User: The target is a bacterial MmcQ/YjbR family DNA-binding protein: MTLDGFRRMALGLPEVTEEAHMGHPDFRVRGKIFATLCAPSAEWGMVKLTPEQQDAFVDSAPAVFTPVKGGWGRGGATNVRLRAATARILRPALMTAWSNAAPRSLTAAAGPSTRRPSRSRNRQ

The starting binder is a nanobody, numbered sequentially along its chain: EVQLVESGGGLVQAGGSLGLSCSASGLDIDIHFFGWYRQAPGKQREFVARILPFGFTEYADTVKGRFTISRDNAKNTVYLQMNSLKPEDTAVYYCSSLGDDPRYYWGQGTLVTVSS

Structure prediction before any mutation:
Amino acid sequence: MTLDGFRRMALGLPEVTEEAHMGHPDFRVRGKIFATLCAPSAEWGMVKLTPEQQDAFVDSAPAVFTPVKGGWGRGGATNVRLRAATARILRPALMTAWSNAAPRSLTAAAGPSTRRPSRSRNRQ
Amino acid sequence: EVQLVESGGGLVQAGGSLGLSCSASGLDIDIHFFGWYRQAPGKQREFVARILPFGFTEYADTVKGRFTISRDNAKNTVYLQMNSLKPEDTAVYYCSSLGDDPRYYWGQGTLVTVSS
């Protein structure tokens, strides 16, 4: 996975914005950070998980996911080794981190796809 | 193409149980999260439950302890087991997923009617 690949995947999630400070991009939904890039170096991303979620992801792909050192890692902050990450491995982690930060009402307000038989289709 | 198809809706008496299914195609359910939402007549659509990778679950407070979301990855199917049903649970129930592009997918809905 490249930096740009991670970035595109994070920005592809609903209502995600990117901010950058001191060369460290961060990704937010409704003002809450759920992921970062380039910390500690350009080889790494980070996703904000719960400690229980972190355990599951680290166990599933220990070559990709490692806890951040110290109290941040004990709180669930999880490093992503970009060179070892594939889209299939990384996408679930980004989506999980996003869902921890996003309000539950965000998905309820998204509205239906065009495949749904809608009330508007039946109106004359 | 992504398709979500709900089934299992029907009429049930208060205190009864009902199981809903959502069959997914075009998505890999073990790497996406799925949810159940419901809409009663004249009300806004509301969150009911969702299931995340590795089986982590979340529930609305109004259904917690009565409803259980689960999945069967081999069948590419998500379930909602509804117990201790109340007339307030009467609604059209929708399965939903966030796909690989930033688009929410929704099923057609299945009607659940809980009579007193």

Model: All structures and effects on binding described here are computed predictions, not laboratory measurements.

User: What does F56D, in the binder's CDR2, do?

Model: Predicted affinity decreases sharply. F56 rests against E52, Q53 and A56 on a target helix, and with aspartate the binder cannot be placed reliably. Removing the ring and putting a negative charge near the target's E52 probably both hurt. The starting design remains the parent sequence, on which the next trial builds.

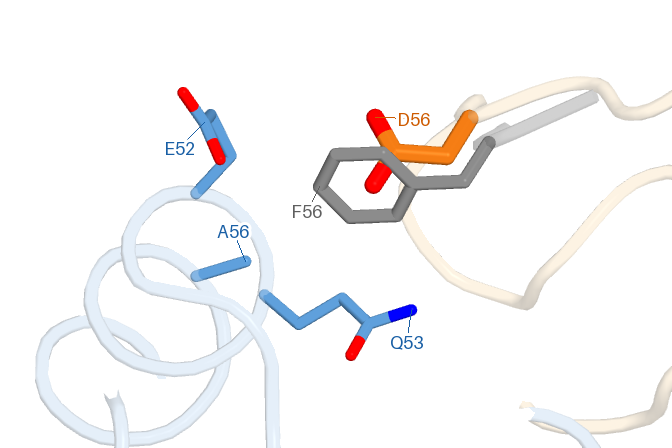
F56D beside target E52, Q53 and A56, with the old side chain gray, the new one orange and target residues blue. Throughout, dashed lines are the polar contacts of just the one model drawn; some don't hold up in repeat predictions, and the text doesn't count them.

User: How about R50S in CDR2 together with D100E, Y104F and Y105P in CDR3?

Model: This set is predicted to diminish binding and is dropped. R50S removes a hydrogen bond to the backbone of target S99, while D100E keeps the salt bridge to target R91 but loses the backbone hydrogen bond. The pose shifts, binder residue 104 leaves target P14 and T107, and binder L98 leaves target M95. Binder position 105 has no stable contact either way. No single mutation can be blamed.

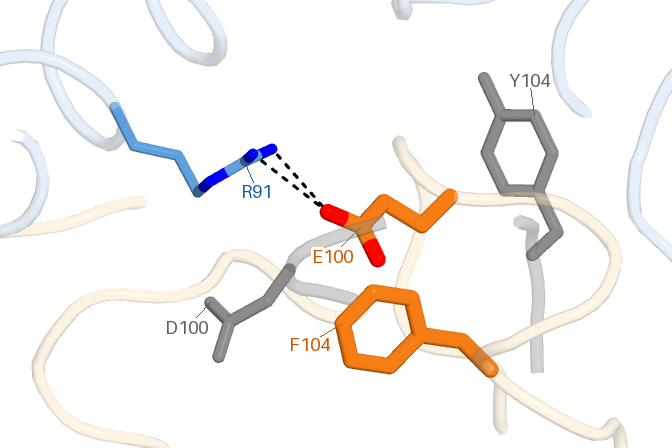
Y104F and D100E with target R91, the old binder laid onto the new pose.

User: And F33T, F56L, E58R and D100N, spread over all three CDRs?

Model: The variant is far inferior by the score, with no dependable pose. In the parent sequence, F33 meets target M95, F56 covers the helix around target Q53, and E58 and D100 pair with target R104 and R91. Losing both rings and both acidic groups plausibly removes too much support.

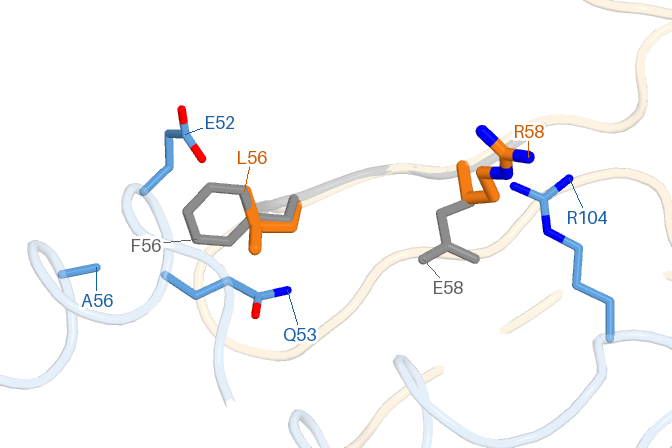
F56L and E58R laid onto the earlier pose, with target E52, Q53, A56 and R104.

User: What happens with E58D alone, in CDR2?

Model: Predicted affinity increases, and E58D enters the parent sequence. Both acids form a salt bridge with target R104, so the contacts do not explain the gain. Aspartate is shorter and may give up less flexibility on pairing.

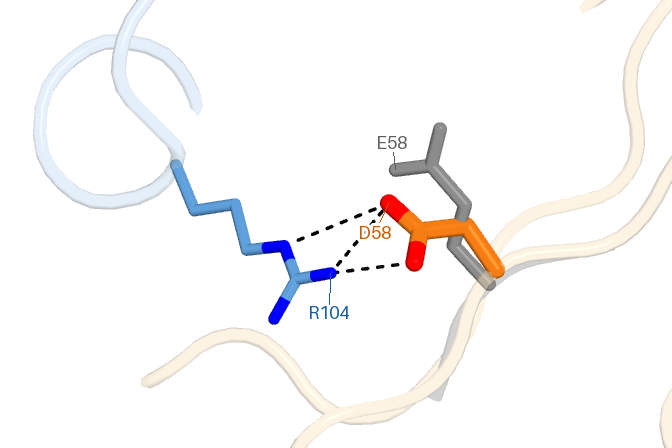
E58D next to target R104.

User: What about Y104H in CDR3?

Model: Predicted affinity is about unchanged, so the parent sequence stays. The tyrosine lies against target P14, W98, T107 and A110, whereas histidine only grazes P14 and A110. As the pose shifts, binder P102 leaves target G12 and binder H32 gains target P92, which may offset the losses.

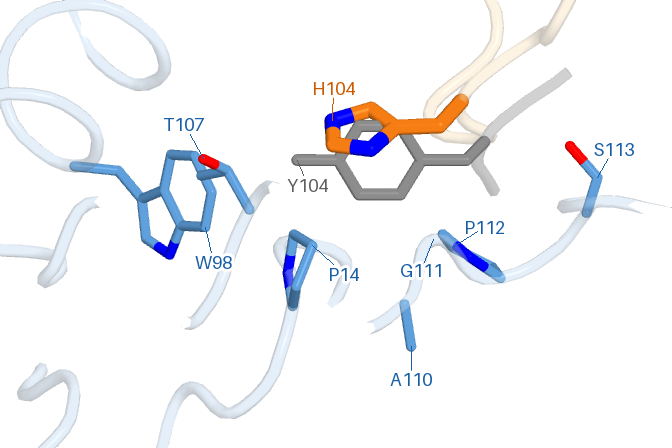
Y104H among target P14, W98, T107, A110 and P112.

User: How does F54L in CDR2 fare?

Model: It is roughly level by the score and is not kept. Leucine retains the phenylalanine's contacts with target A56 and F57 but not S60, and binder W106 loses target A110. A smaller hydrophobic side chain seems adequate in this background.

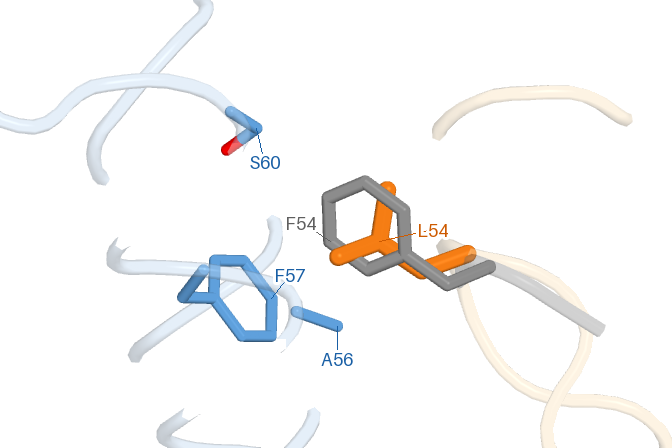
F54L beside target A56, F57 and S60.

User: What does Y104F do by itself?

Model: It is predicted to boost binding and joins E58D in the parent sequence. The ring still meets target P14, W98 and T107, though no longer A110. This largely nonpolar patch may prefer a ring without a hydroxyl, but the neutral result with histidine suggests that polarity is not the whole story. The earlier set containing Y104F concealed this benefit.

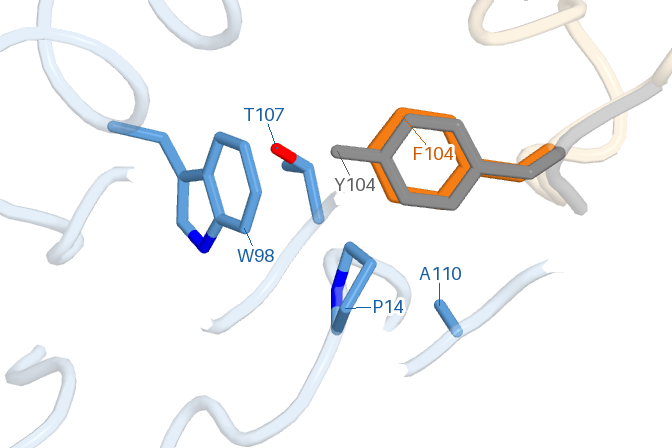
Y104F with target P14, W98, T107 and A110.

User: Suppose I31P in CDR1 is combined with L98I, R103S and F104L in CDR3?

Model: Predicted affinity decreases, and the set is discarded. I31P gives up target R88 and P92, R103S loses a hydrogen bond to the backbone of target Q124, and F104L trades target W98 and T107 for A110. L98I preserves contact with target M95. The binder also shifts, and its D28 loses the salt bridge to target R88. Any of these losses could contribute.

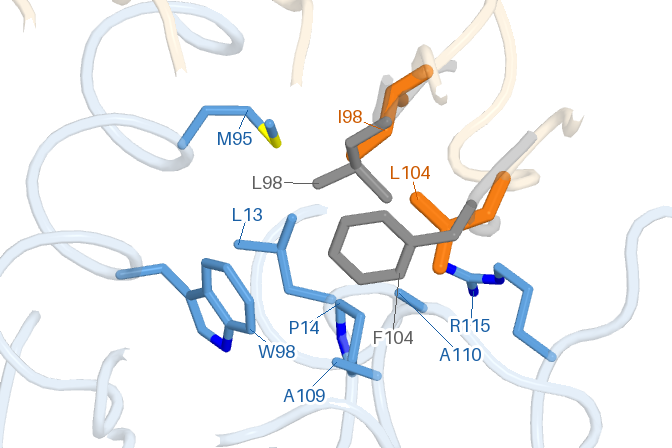
F104L and L98I near target L13, P14, M95, W98 and A110.

User: What comes of F33V, F54D, L98M and D100E, across the three CDRs?

Model: They are predicted to diminish binding greatly, and no credible complex emerges. In the parent sequence these positions contact target W98, the A56/F57/S60 patch, M95 and R91, respectively. Shrinking one aromatic residue and replacing another with a charge could undermine the hydrophobic contacts, though the trial cannot separate the effects.

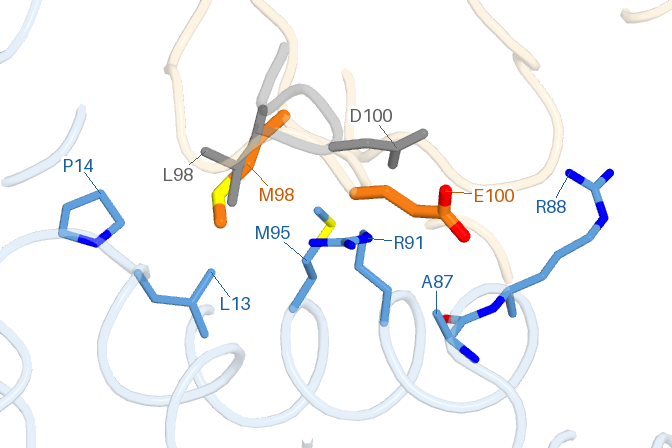
L98M and D100E laid onto the earlier pose, near target L13, P14, R88, R91 and M95.

User: And H32S in CDR1, P53T in CDR2, and L98F and P102G in CDR3?

Model: This combination is superior by the score, and all four mutations pass into the parent sequence. Where binder L98 reaches only target M95, F98 spans L13, P14, M95 and W98. P53T exchanges target P92 for F57, while binder S32 and G102 make little or no contact. Binder F33 gains target P92 and T96, and binder D100 loses its salt bridge to target R91. Fuller coverage of a hydrophobic patch by F98 is an appealing explanation, but it is not tested alone.

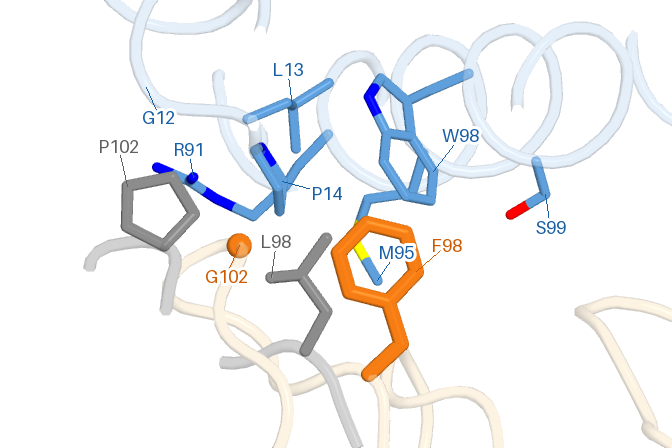
L98F and P102G with target G12, L13, P14, M95 and W98.

User: What does F33V in CDR1 do on its own?

Model: Predicted affinity decreases, so F33 stays. Its ring lies across P92, M95 and T96 on a target helix, whereas valine just brushes M95. Valine appears too short to cover that surface.

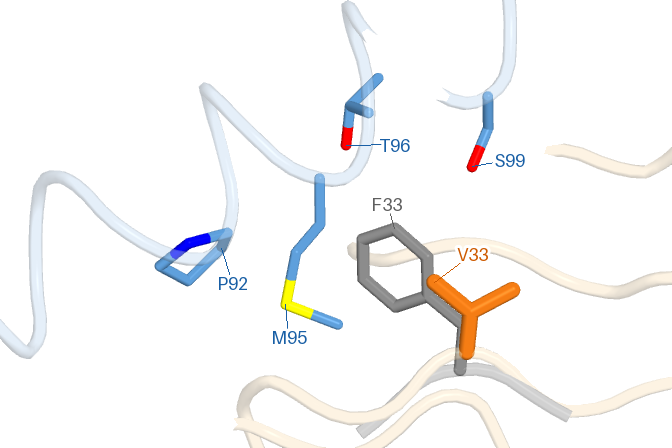
F33V facing target P92, M95, T96 and S99.

User: What about L52V in CDR2?

Model: It is inferior to the parent sequence by the score. Leucine makes only light contact with target Q53 and S99, and valine makes none that lasts. Binder F33 also loses target P92, suggesting that L52 helps position other interface residues.

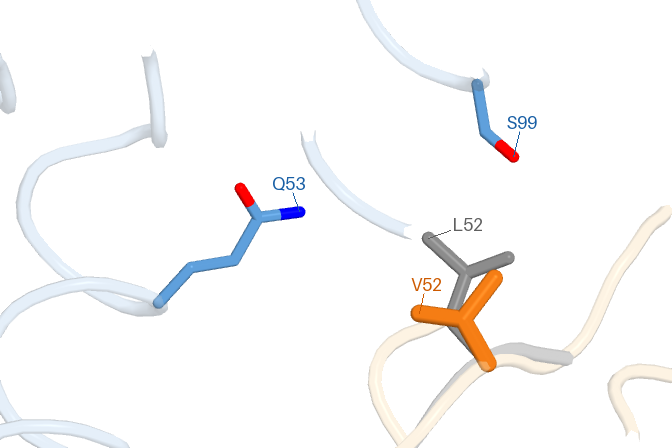
L52V near target Q53 and S99.

User: How does I31V in CDR1 compare?

Model: Predicted binding holds about steady, and the parent sequence keeps I31. Valine maintains contact with target P92 and adds R88. Binder D100 settles against target R91, while binder W106 loses target T107, so the changes may cancel out.

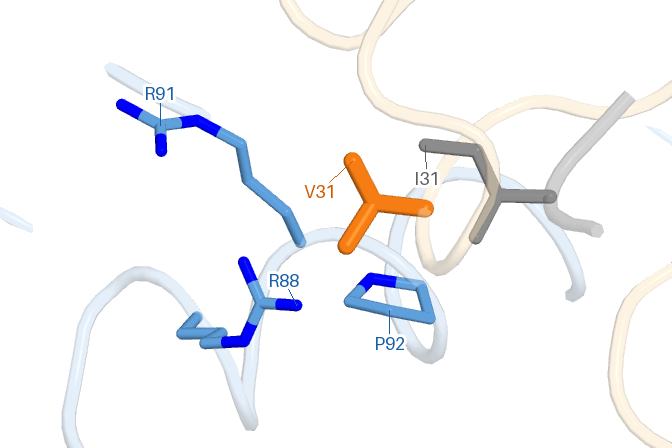
I31V beside target R88, R91 and P92.

User: And Y59T in CDR2?

Model: By the score it is essentially a tie, so Y59 remains. Its backbone hydrogen bond to target R104 gives way to a faint contact, which suggests that neither that bond nor the ring is essential.

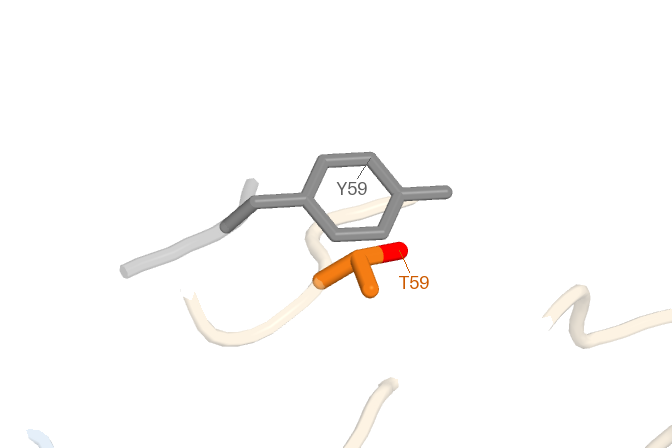
Y59T, with no target residue close enough to be drawn.

User: What does F54L do in the current parent sequence?

Model: Here it is predicted to diminish binding and is rejected. Leucine again keeps target A56 and F57 and loses S60, but now binder F33 also loses target P92, and binder T53 loses target F57. The same mutation is neutral before the set containing P53T arrives, so the newer arrangement may depend more on the ring.

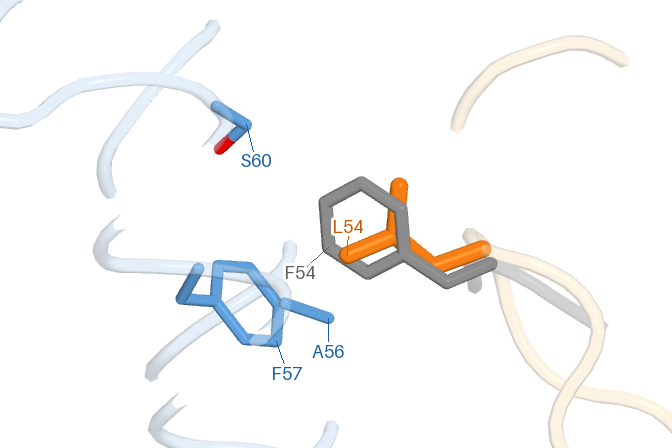
F54L alongside target A56, F57 and S60.

User: What follows from F33I, F54V, Y59L and D101A, across the three CDRs?

Model: Predicted affinity decreases steeply, and none is retained. F33I keeps only target M95, F54V loses target S60, and Y59L loses the hydrogen bond to target R104. Binder position 101 makes marginal contact either way. Binder T53 and W106 also let go of target F57 and T107, respectively. The result fits the single mutations at binder positions 33 and 54, where smaller side chains do worse in this background.

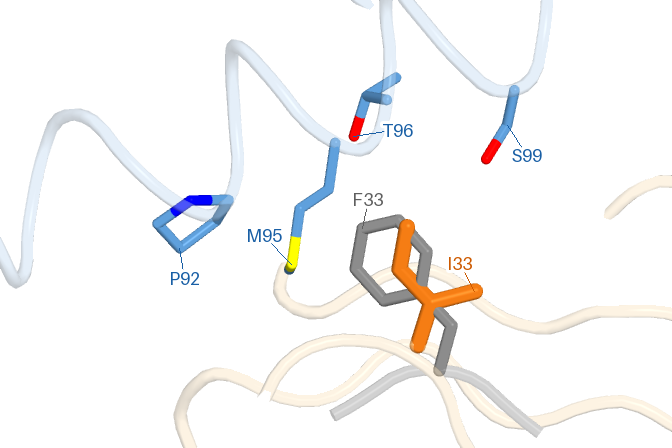
F33I facing target P92, M95, T96 and S99.

User: How about D58F in CDR2?

Model: It is far inferior by the score, so D58 stays. By now the aspartate only skims target R104, while phenylalanine lies against target S99 and P103. The pose shifts, bringing binder R50, L52 and F98 onto target W98, T96 and R91. However, binder F33 loses target T96, and binder Y37 loses both its hydrogen bond and its packing with target T107. The new contacts apparently come at the expense of a more favorable pose.

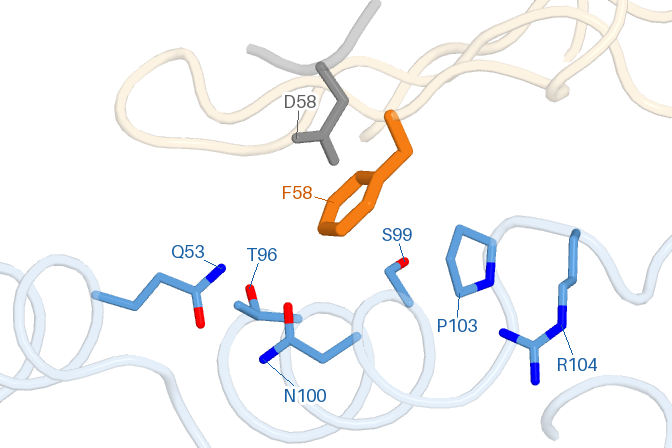
D58F among target Q53, T96, S99, N100, P103 and R104.

User: What does Y105P in CDR3 do alone?

Model: It is predicted to diminish binding severely and is dropped. Neither residue holds a lasting target contact, yet the pose moves, and binder T53, F104 and W106 lose target F57, W98 and T107, respectively. Proline restricts the backbone and lacks an amide hydrogen, so it probably displaces the aromatic residues on either side. It may also have hurt the earlier set containing it.

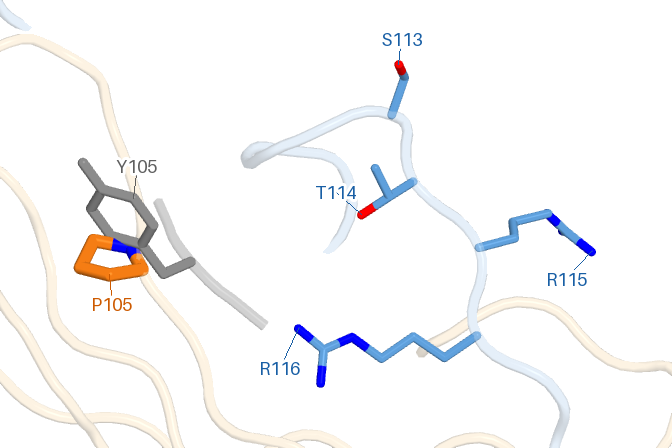
Y105P near target S113, T114, R115 and R116.

User: And L27W in CDR1?

Model: Predicted affinity decreases, leaving the parent sequence as it is. Neither side chain engages the target consistently, but binder W106 loses target T107 and P112. The effect looks indirect, and the contacts do not reveal its cause.

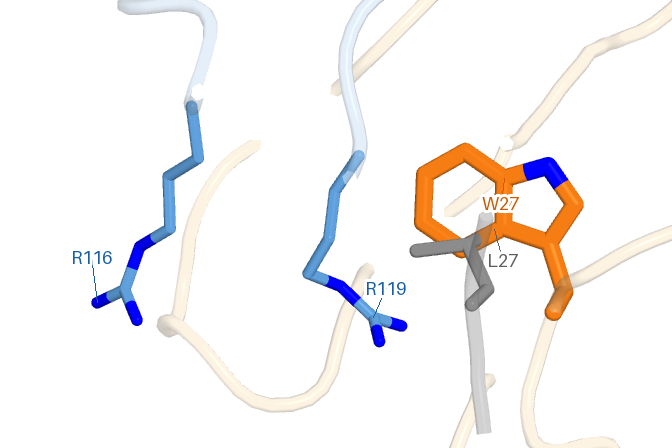
L27W with target R116 and R119.

User: Which design is best overall?

Model: The one carrying H32S, P53T, E58D, L98F, P102G and Y104F is far superior to the start by the score, with a confidently predicted interface: EVQLVESGGGLVQAGGSLGLSCSASGLDIDISFFGWYRQAPGKQREFVARILTFGFTDYADTVKGRFTISRDNAKNTVYLQMNSLKPEDTAVYYCSSFGDDGRFYWGQGTLVTVSS

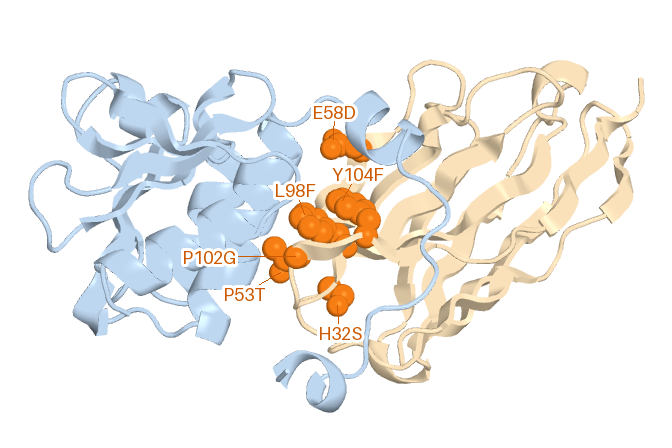
The whole final complex, with the target pale blue, the binder pale orange and side chains that differ from the start as orange spheres.

User: What does this target want from a binder?

Model: The predictions favor aromatic side chains spread over its helices and neighboring loops. Binder F33 covers target P92, M95 and T96, and binder F54 and F56 cover the target helix from E52 to S60. Binder F98 and F104 share the patch around target P14 and W98, although the gain with F98 comes as part of a set. In the framework, Y37 and W106 hold the target stretch from T107 to P112.

Polar contacts surround these rings. Binder D28 and D30 form salt bridges with target R88, and binder R50 and D100 make hydrogen bonds to target S99 and R91, though none of these is mutated alone. Aspartate is the preferred residue tried at binder position 58, near target R104, while I31V and Y59T are tolerated.

The predictions argue against shrinking binder residues 33, 52 or 54, placing an acid at 56, adding a bulky ring at 27 or 58, and putting proline at 105. Even positions with little target contact can matter, probably because they hold the contacting residues in place.